The starting design was an antibody Fv, modelled against the signal recognition particle 19 kDa protein of Halobacterium salinarum. It sat on a largely helical surface, held mainly by the second and third heavy-chain loops, with the light chain along one side. Every statement here about binding comes from computed structures, and neither structures nor outcomes were measured.

The target sequence: MVENVIWPAYFDAALSRRDGRRVPMELAVEEPSIDEIATAVQQVGYDAVVERDVAYPRRHWDAAGRVLVKDADDAKNTLVQAVAAYVGALRD

The starting design: VH: QVQLVESGGGLVKPGGSLRLSCAASGFTLSDDNMNWVRQAPGKGLEWVGRIMSKKILGTTDHAAPVKGRFAISRDDSENTLYLQMNSLKTEDTAVYYCTTEELFDDENFYSSLDVWGQGTMVTVSS VL: DIQMTQSPSSLSASVGDRVTITCRAGQSIDDFLNWYQQKPGKAPKLLIYAANKLESGVPSRFSGSGSGTDFTLTISSLQREDFATYYCQQDFDYPSFGGGTKVEIK

The two are predicted to dock like this:
Amino acid sequence: MVENVIWPAYFDAALSRRDGRRVPMELAVEEPSIDEIATAVQQVGYDAVVERDVAYPRRHWDAAGRVLVKDADDAKNTLVQAVAAYVGALRD
Amino acid sequence: QVQLVESGGGLVKPGGSLRLSCAASGFTLSDDNMNWVRQAPGKGLEWVGRIMSKKILGTTDHAAPVKGRFAISRDDSENTLYLQMNSLKTEDTAVYYCTTEELFDDENFYSSLDVWGQGTMVTVSS
Amino acid sequence: DIQMTQSPSSLSASVGDRVTITCRAGQSIDDFLNWYQQKPGKAPKLLIYAANKLESGVPSRFSGSGSGTDFTLTISSLQREDFATYYCQQDFDYPSFGGGTKVEIK
């Protein structure tokens, strides 16, 4: 059973790729929240587990949480871009 | 065998319109992020725009010089990518390539332009 | 838009020579850099991604190095089929290409 870890920083338009953003700017959003990411994961078609008391290693001072994606068949880069697209769609 | 074939190029006057096609074979085009890249005669490569795969909701974006004038679309039933070019200018004269985007599955999420077509020539001249 | 500057714009070399091409980014792009080869009348072909990772099927005489702003493509022993124009391309933000380096065989 493979779990993919998804951090809010992956989607954050305020971060550079050096700071931990992983999606291209056209898919990035301002102030991504853990709850909308979890909803987006479910809309992609996967089960999501939210962990709220963990910090992204590159931002150890900020415990913004993470989402664990269960049993994903997609490659992680594709999964993360798809999640970003759904986060954007949720905001529309 | 994976292949991309561009068509629809030709001579057009400034202010005119043209639609380029990129026919895909050997793979399902909507499974990949697709790009248009152009090359003016004797010049280097210039990115024109991108359409994301169907799984990434088909989001499009374009380079600043063409934003608002060019539009990327695809027809899944025809397995074909399109570039609609409007309000053409002489500086749009180039060979236009369509390309697939390879997404590398690693912790840094690298990408590159993988499969290229042979190109189609667009000449914008009075 | 991230400016990419290649040098030299052209060079001449003999079969067997070691060839070095450089690419400079206008800002740090870490290692988000690709190298492409374009032969006359043909579409570009990927050689190197992530600054130094060799694409499948590309001969081992090609190598890449660098990070940050300064990058190098090296051909350790130039072959007749390496006559081409080489382009760097940054993958840090919206894609942009260097101006190209034309390699001519003496």

Numbering runs sequentially along each chain rather than following an antibody scheme. Binder residues are labelled heavy or light, and unlabelled residues belong to the target.

Heavy CDR2 lay across E26, L27 and the helix carrying Q81 through Y86. Heavy CDR3 reached R22, K76 and N77, while the light chain met S16, R17 and R18. Each step made one change to the incumbent, the best design so far.

The first change was N to Y at heavy position 33, in CDR1, where the asparagine hydrogen-bonded to Q81. The binder with tyrosine was predicted to underperform the incumbent. Its placement was uncertain, but a large ring may be a poor substitute for a short amide at this distance from Q81.

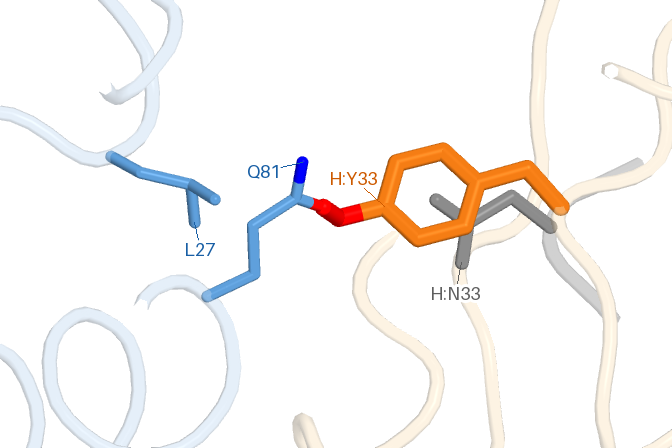
Heavy N to Y at position 33 near L27 and Q81, with the old side chain gray, the new one orange and target residues blue. The close-ups each come from a single predicted structure, whose polar contacts are dashed; the text follows the consensus of the predictions, so the two can differ.

Next came I to N at heavy position 56, a CDR2 residue nestled against L27, Q81 and A82. In the predictions, this was a setback. No dependable pose emerged, though a polar amide would plausibly be uncomfortable against leucine and alanine.

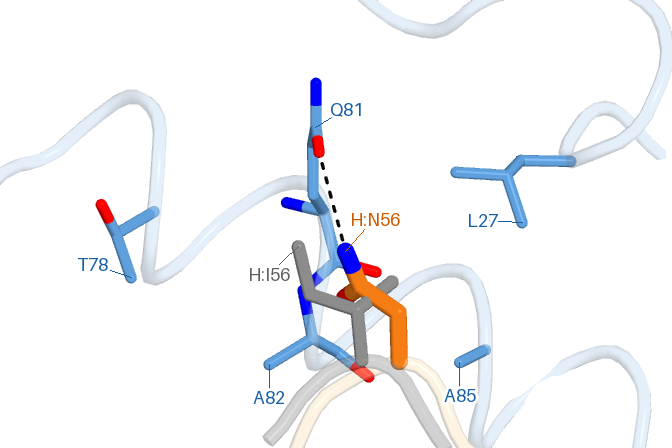
Heavy I to N at position 56, with L27, Q81 and A82.

In heavy CDR3, D to I at position 105 replaced an aspartate that touched A75 and K76 and hydrogen-bonded to the K76 backbone. With isoleucine in place, predicted binding fell sharply. The pose was unresolved, but isoleucine's side chain cannot accept a hydrogen bond, which probably mattered here.

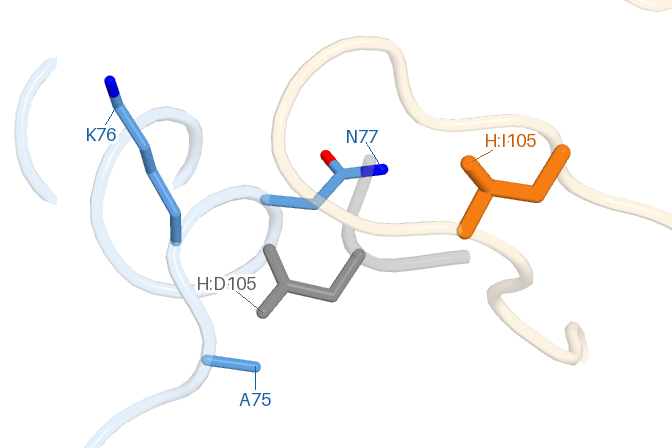
Heavy D to I at position 105, laid onto the earlier design's pose, with A75, K76 and N77.

The following step was F to Y at heavy position 109. This phenylalanine sat among R22, K76, N77 and V80, its backbone bonded to R17. The computed result was weaker binding. The variant could not be placed reliably, and perhaps the enclosed site had no room or partner for a hydroxyl.

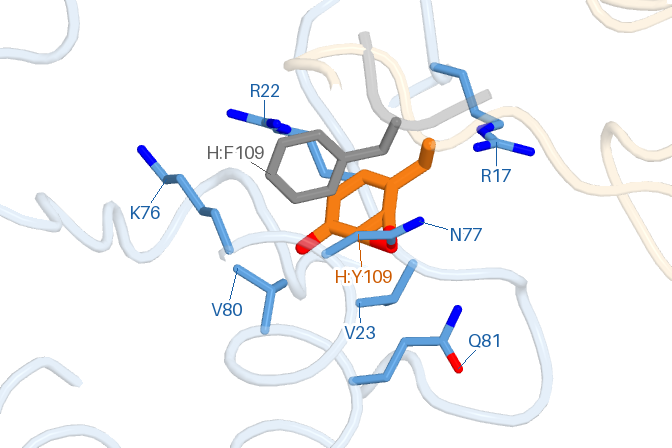
Heavy F to Y at position 109, among R17, R22, K76, N77 and V80.

In light CDR3, Y to F at position 94 altered a ring resting against E26. Putting phenylalanine into the incumbent loosened its predicted grip. With no trustworthy pose, and no hydrogen bond from the original hydroxyl to the target, the cause stayed unclear.

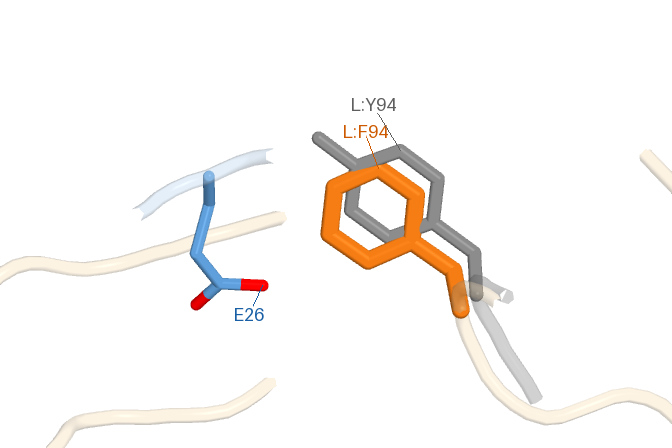
Light Y to F at position 94, laid onto the earlier design's pose, beside E26.

Then came Y to I at heavy position 110, where the tyrosine only grazed N77. As a result, predicted affinity decreased. The model did not settle on a pose, and losing so faint a contact explains little. A purely hydrophobic side chain may not suit this part of the loop.

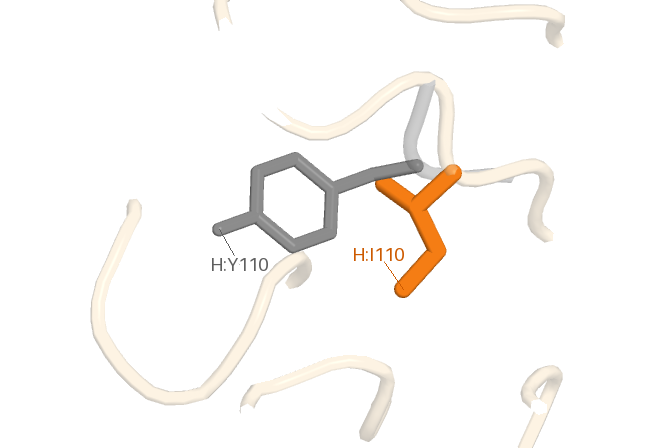
Heavy Y to I at position 110, with no target residue close enough to draw.

In light CDR1, D to T at position 31 changed a residue with no consistent target contact. The binder with threonine was predicted to outbind the incumbent and took its place. The threonine made no lasting contact either, and neighboring light D30 stopped leaning on R18. These contacts do not account for the gain.

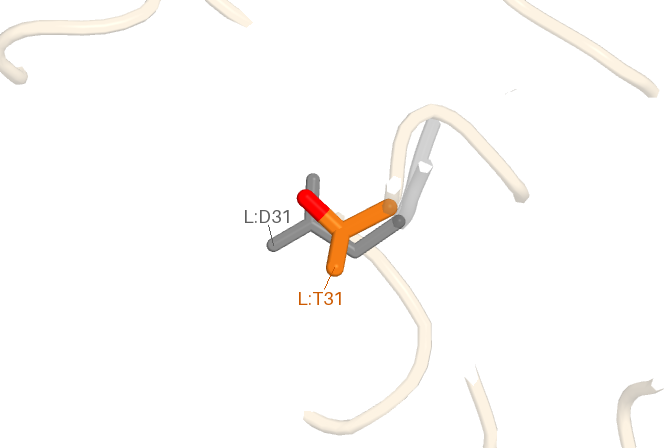
Light D to T at position 31, with no target residue close enough to draw.

Heavy position 110 was then changed from Y to T, its tyrosine now just brushing R17 and N77. The predictions scored this an improvement, and it was carried forward. The backbones of heavy T110 and heavy F109 both gained hydrogen bonds to N77, while heavy N108 lost one to R58. A small polar residue may have let the loop settle around N77.

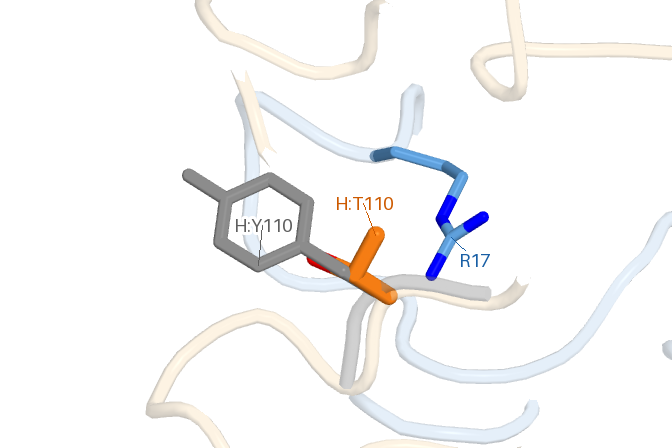
Heavy Y to T at position 110, with R17.

Next was D to Y at light position 91, in CDR3. The aspartate held R17 through both a salt bridge and a backbone hydrogen bond. With tyrosine in place, predicted binding rose, making this the new incumbent. The backbone bond survived, but the salt bridge went, as did bonds from heavy N108 to R17 and R22 and from heavy F109 to R17. Those losses cannot explain a gain, though they suggest the salt bridge was dispensable.

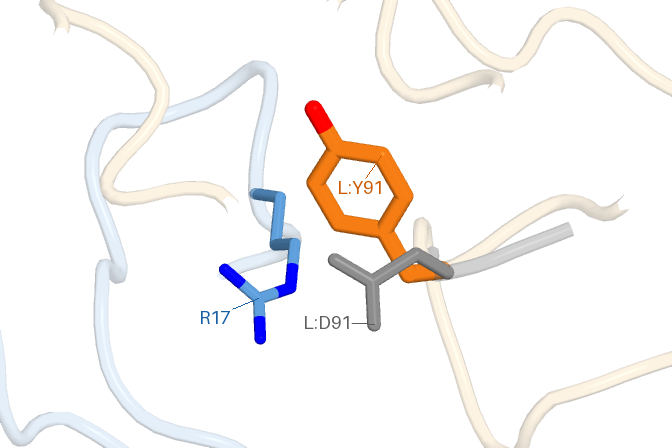
Light D to Y at position 91, beside R17.

In heavy CDR3, L to Y at position 103 replaced a leucine lying against N77 and T78. The computed outcome was far weaker binding. The pose became uncertain, and one possible reason is that the longer, rigid ring did not fit against this helix.

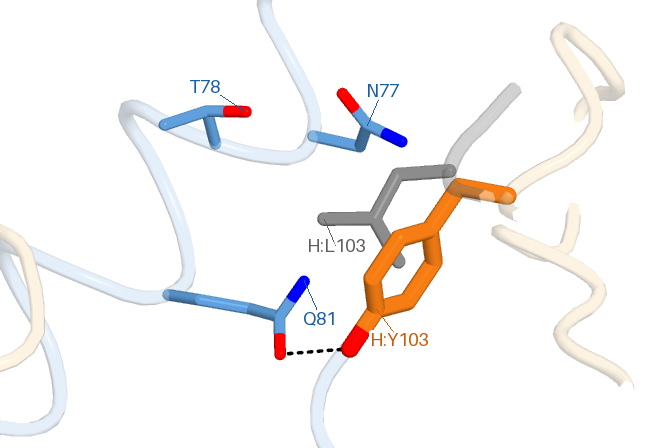
Heavy L to Y at position 103, with N77, T78 and Q81.

In heavy CDR2, T to R at position 59 swapped a threonine touching E26 and L27. Grafting arginine onto the incumbent weakened its modelled hold. The arginine kept L27, lost E26 and reached A85, bonding to its backbone. Heavy D105 gained a bond to the K76 backbone, and the light F92 backbone gained one to R17. Perhaps these did not repay the cost of confining a long, charged side chain.

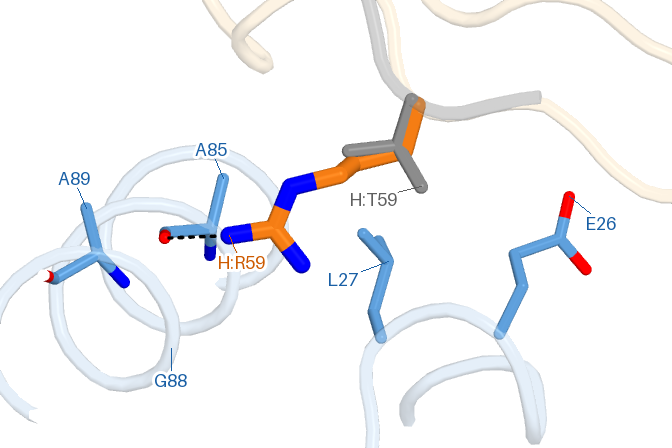
Heavy T to R at position 59, with E26, L27 and A85.

Then came T to L at heavy position 110, whose backbone bonded to N77. Predicted affinity dropped steeply as a result. Leucine kept that bond, so the contacts offer no explanation. Since threonine had beaten tyrosine, and isoleucine had not, the position seemed to prefer a side chain both small and polar.

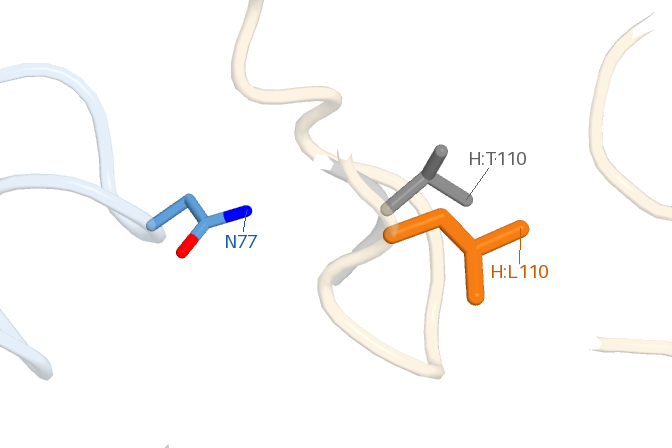
Heavy T to L at position 110, beside N77.

The next change was D to N at heavy position 105, where the aspartate now bonded to the N77 backbone. This binder was predicted to fall short of the incumbent. Asparagine bonded to the backbones of both K76 and N77, and the light F92 backbone gained a bond to R17. The missing charge may have mattered more, since a carboxylate suits the exposed backbone NH groups at the start of a helix.

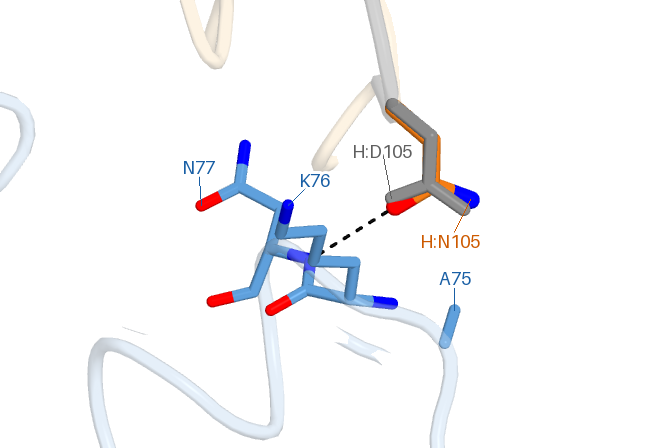
Heavy D to N at position 105, with A75, K76 and N77.

Light position 94 was changed from Y to I, with the tyrosine now resting on M25. In the predictions this was neutral, and the incumbent stayed. Isoleucine made no persistent target contact, so the ring seemed to contribute little here. Why phenylalanine had fared worse, in an earlier design, remained unexplained.

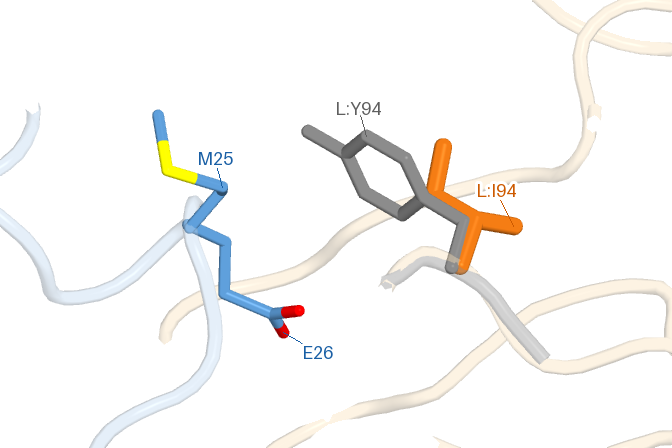
Light Y to I at position 94, with M25 and E26.

In light CDR1, D to R at position 30 reversed the charge of a residue that only skimmed R18. With arginine in place, predicted binding fell a long way. No reliable pose was found, but repulsion from R17 and R18 is a likely reason.

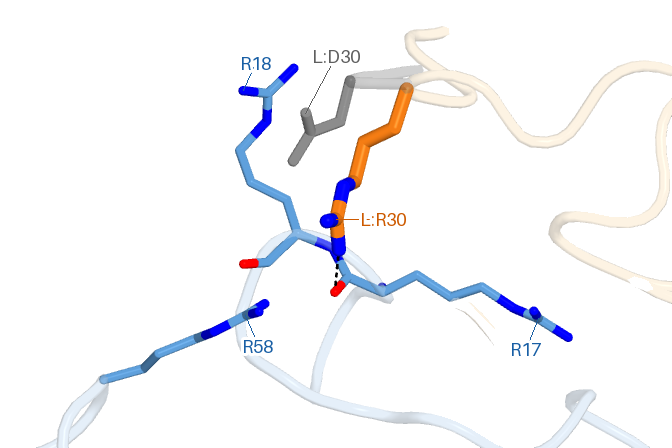
Light D to R at position 30, with R17, R18 and R58.

Then D to E at heavy position 105 lengthened the acid that bonded to the N77 backbone. The computed binding was much weaker. Glutamate touched A75 and bonded to the backbones of K76 and N77, but its extra length may have strained the loop. Together with isoleucine and asparagine, this suggested that both charge and short reach mattered.

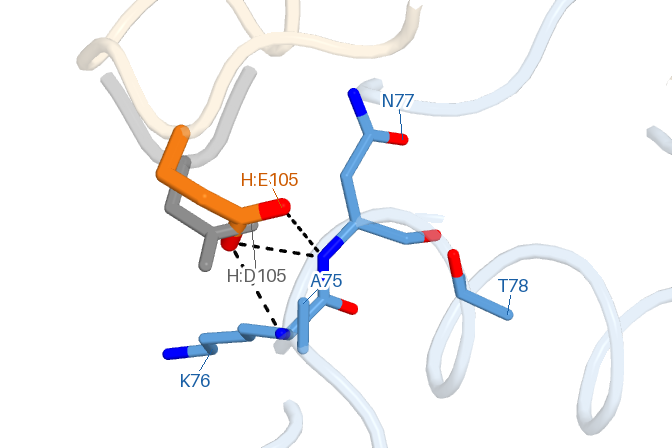
Heavy D to E at position 105, with A75, K76 and N77.

At heavy position 109, F to L replaced a ring surrounded by Y10, R22, K76, N77 and V80, whose backbone bonded to N77. The predicted grip was about unchanged, and the incumbent remained. Leucine kept all those contacts except Y10, while light Y94 lost touch with M25. Given tyrosine's earlier result, the site apparently wanted nonpolar filling, aromatic or not.

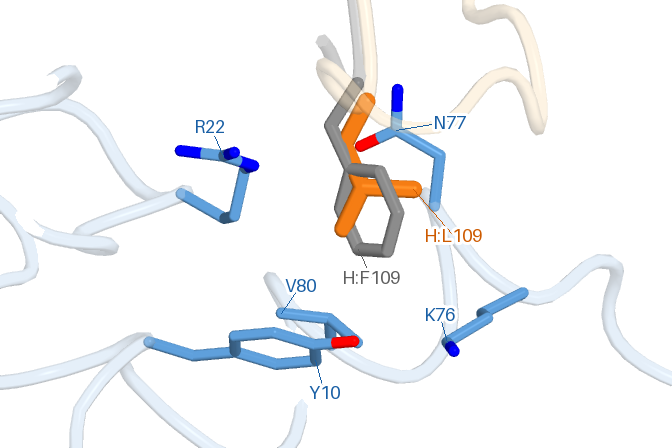
Heavy F to L at position 109, among Y10, R22, K76, N77 and V80.

The best design overall carried three changes: D to T at light position 31, Y to T at heavy position 110 and D to Y at light position 91. It was predicted to bind far better than the start, with a confidently modelled interface.

Its sequence: VH: QVQLVESGGGLVKPGGSLRLSCAASGFTLSDDNMNWVRQAPGKGLEWVGRIMSKKILGTTDHAAPVKGRFAISRDDSENTLYLQMNSLKTEDTAVYYCTTEELFDDENFTSSLDVWGQGTMVTVSS VL: DIQMTQSPSSLSASVGDRVTITCRAGQSIDTFLNWYQQKPGKAPKLLIYAANKLESGVPSRFSGSGSGTDFTLTISSLQREDFATYYCQQYFDYPSFGGGTKVEIK

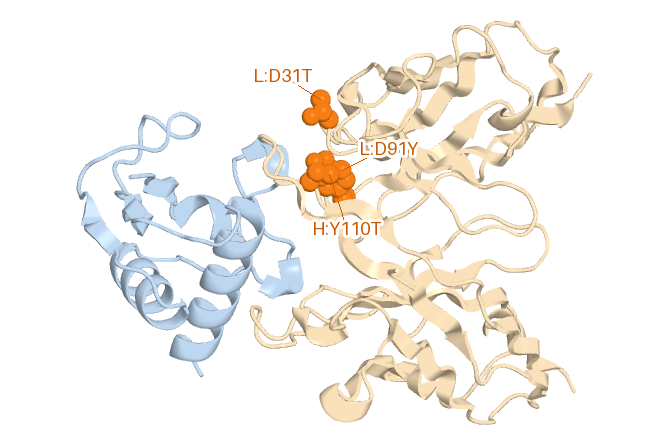
The whole final complex, with the target pale blue, the binder pale orange and the changed side chains as orange spheres.

For this target, the predictions favor a heavy CDR3 fitted closely around N77, with backbone hydrogen bonds from heavy positions 104, 109 and 110. That loop did best with leucine at 103, aspartate at 105, phenylalanine or leucine at 109, and small, polar threonine at 110. Nearby, they favor a short amide at heavy 33 for Q81, a hydrophobe at heavy 56 against L27 and A82, and compact threonine at heavy 59. The salt bridges from heavy R50 to E26 and heavy K55 to D74 appeared in both the starting and final designs but were never tested.

Facing R17 and R18, the predictions favor threonine at light 31 and tyrosine at light 91 over aspartates, while light 94 tolerated isoleucine. They disfavor positive charge at light 30, tyrosine at heavy 33, 103 or 109, greasy side chains at heavy 105 or 110, and longer residues at heavy 59 or 105, even when these add hydrogen bonds.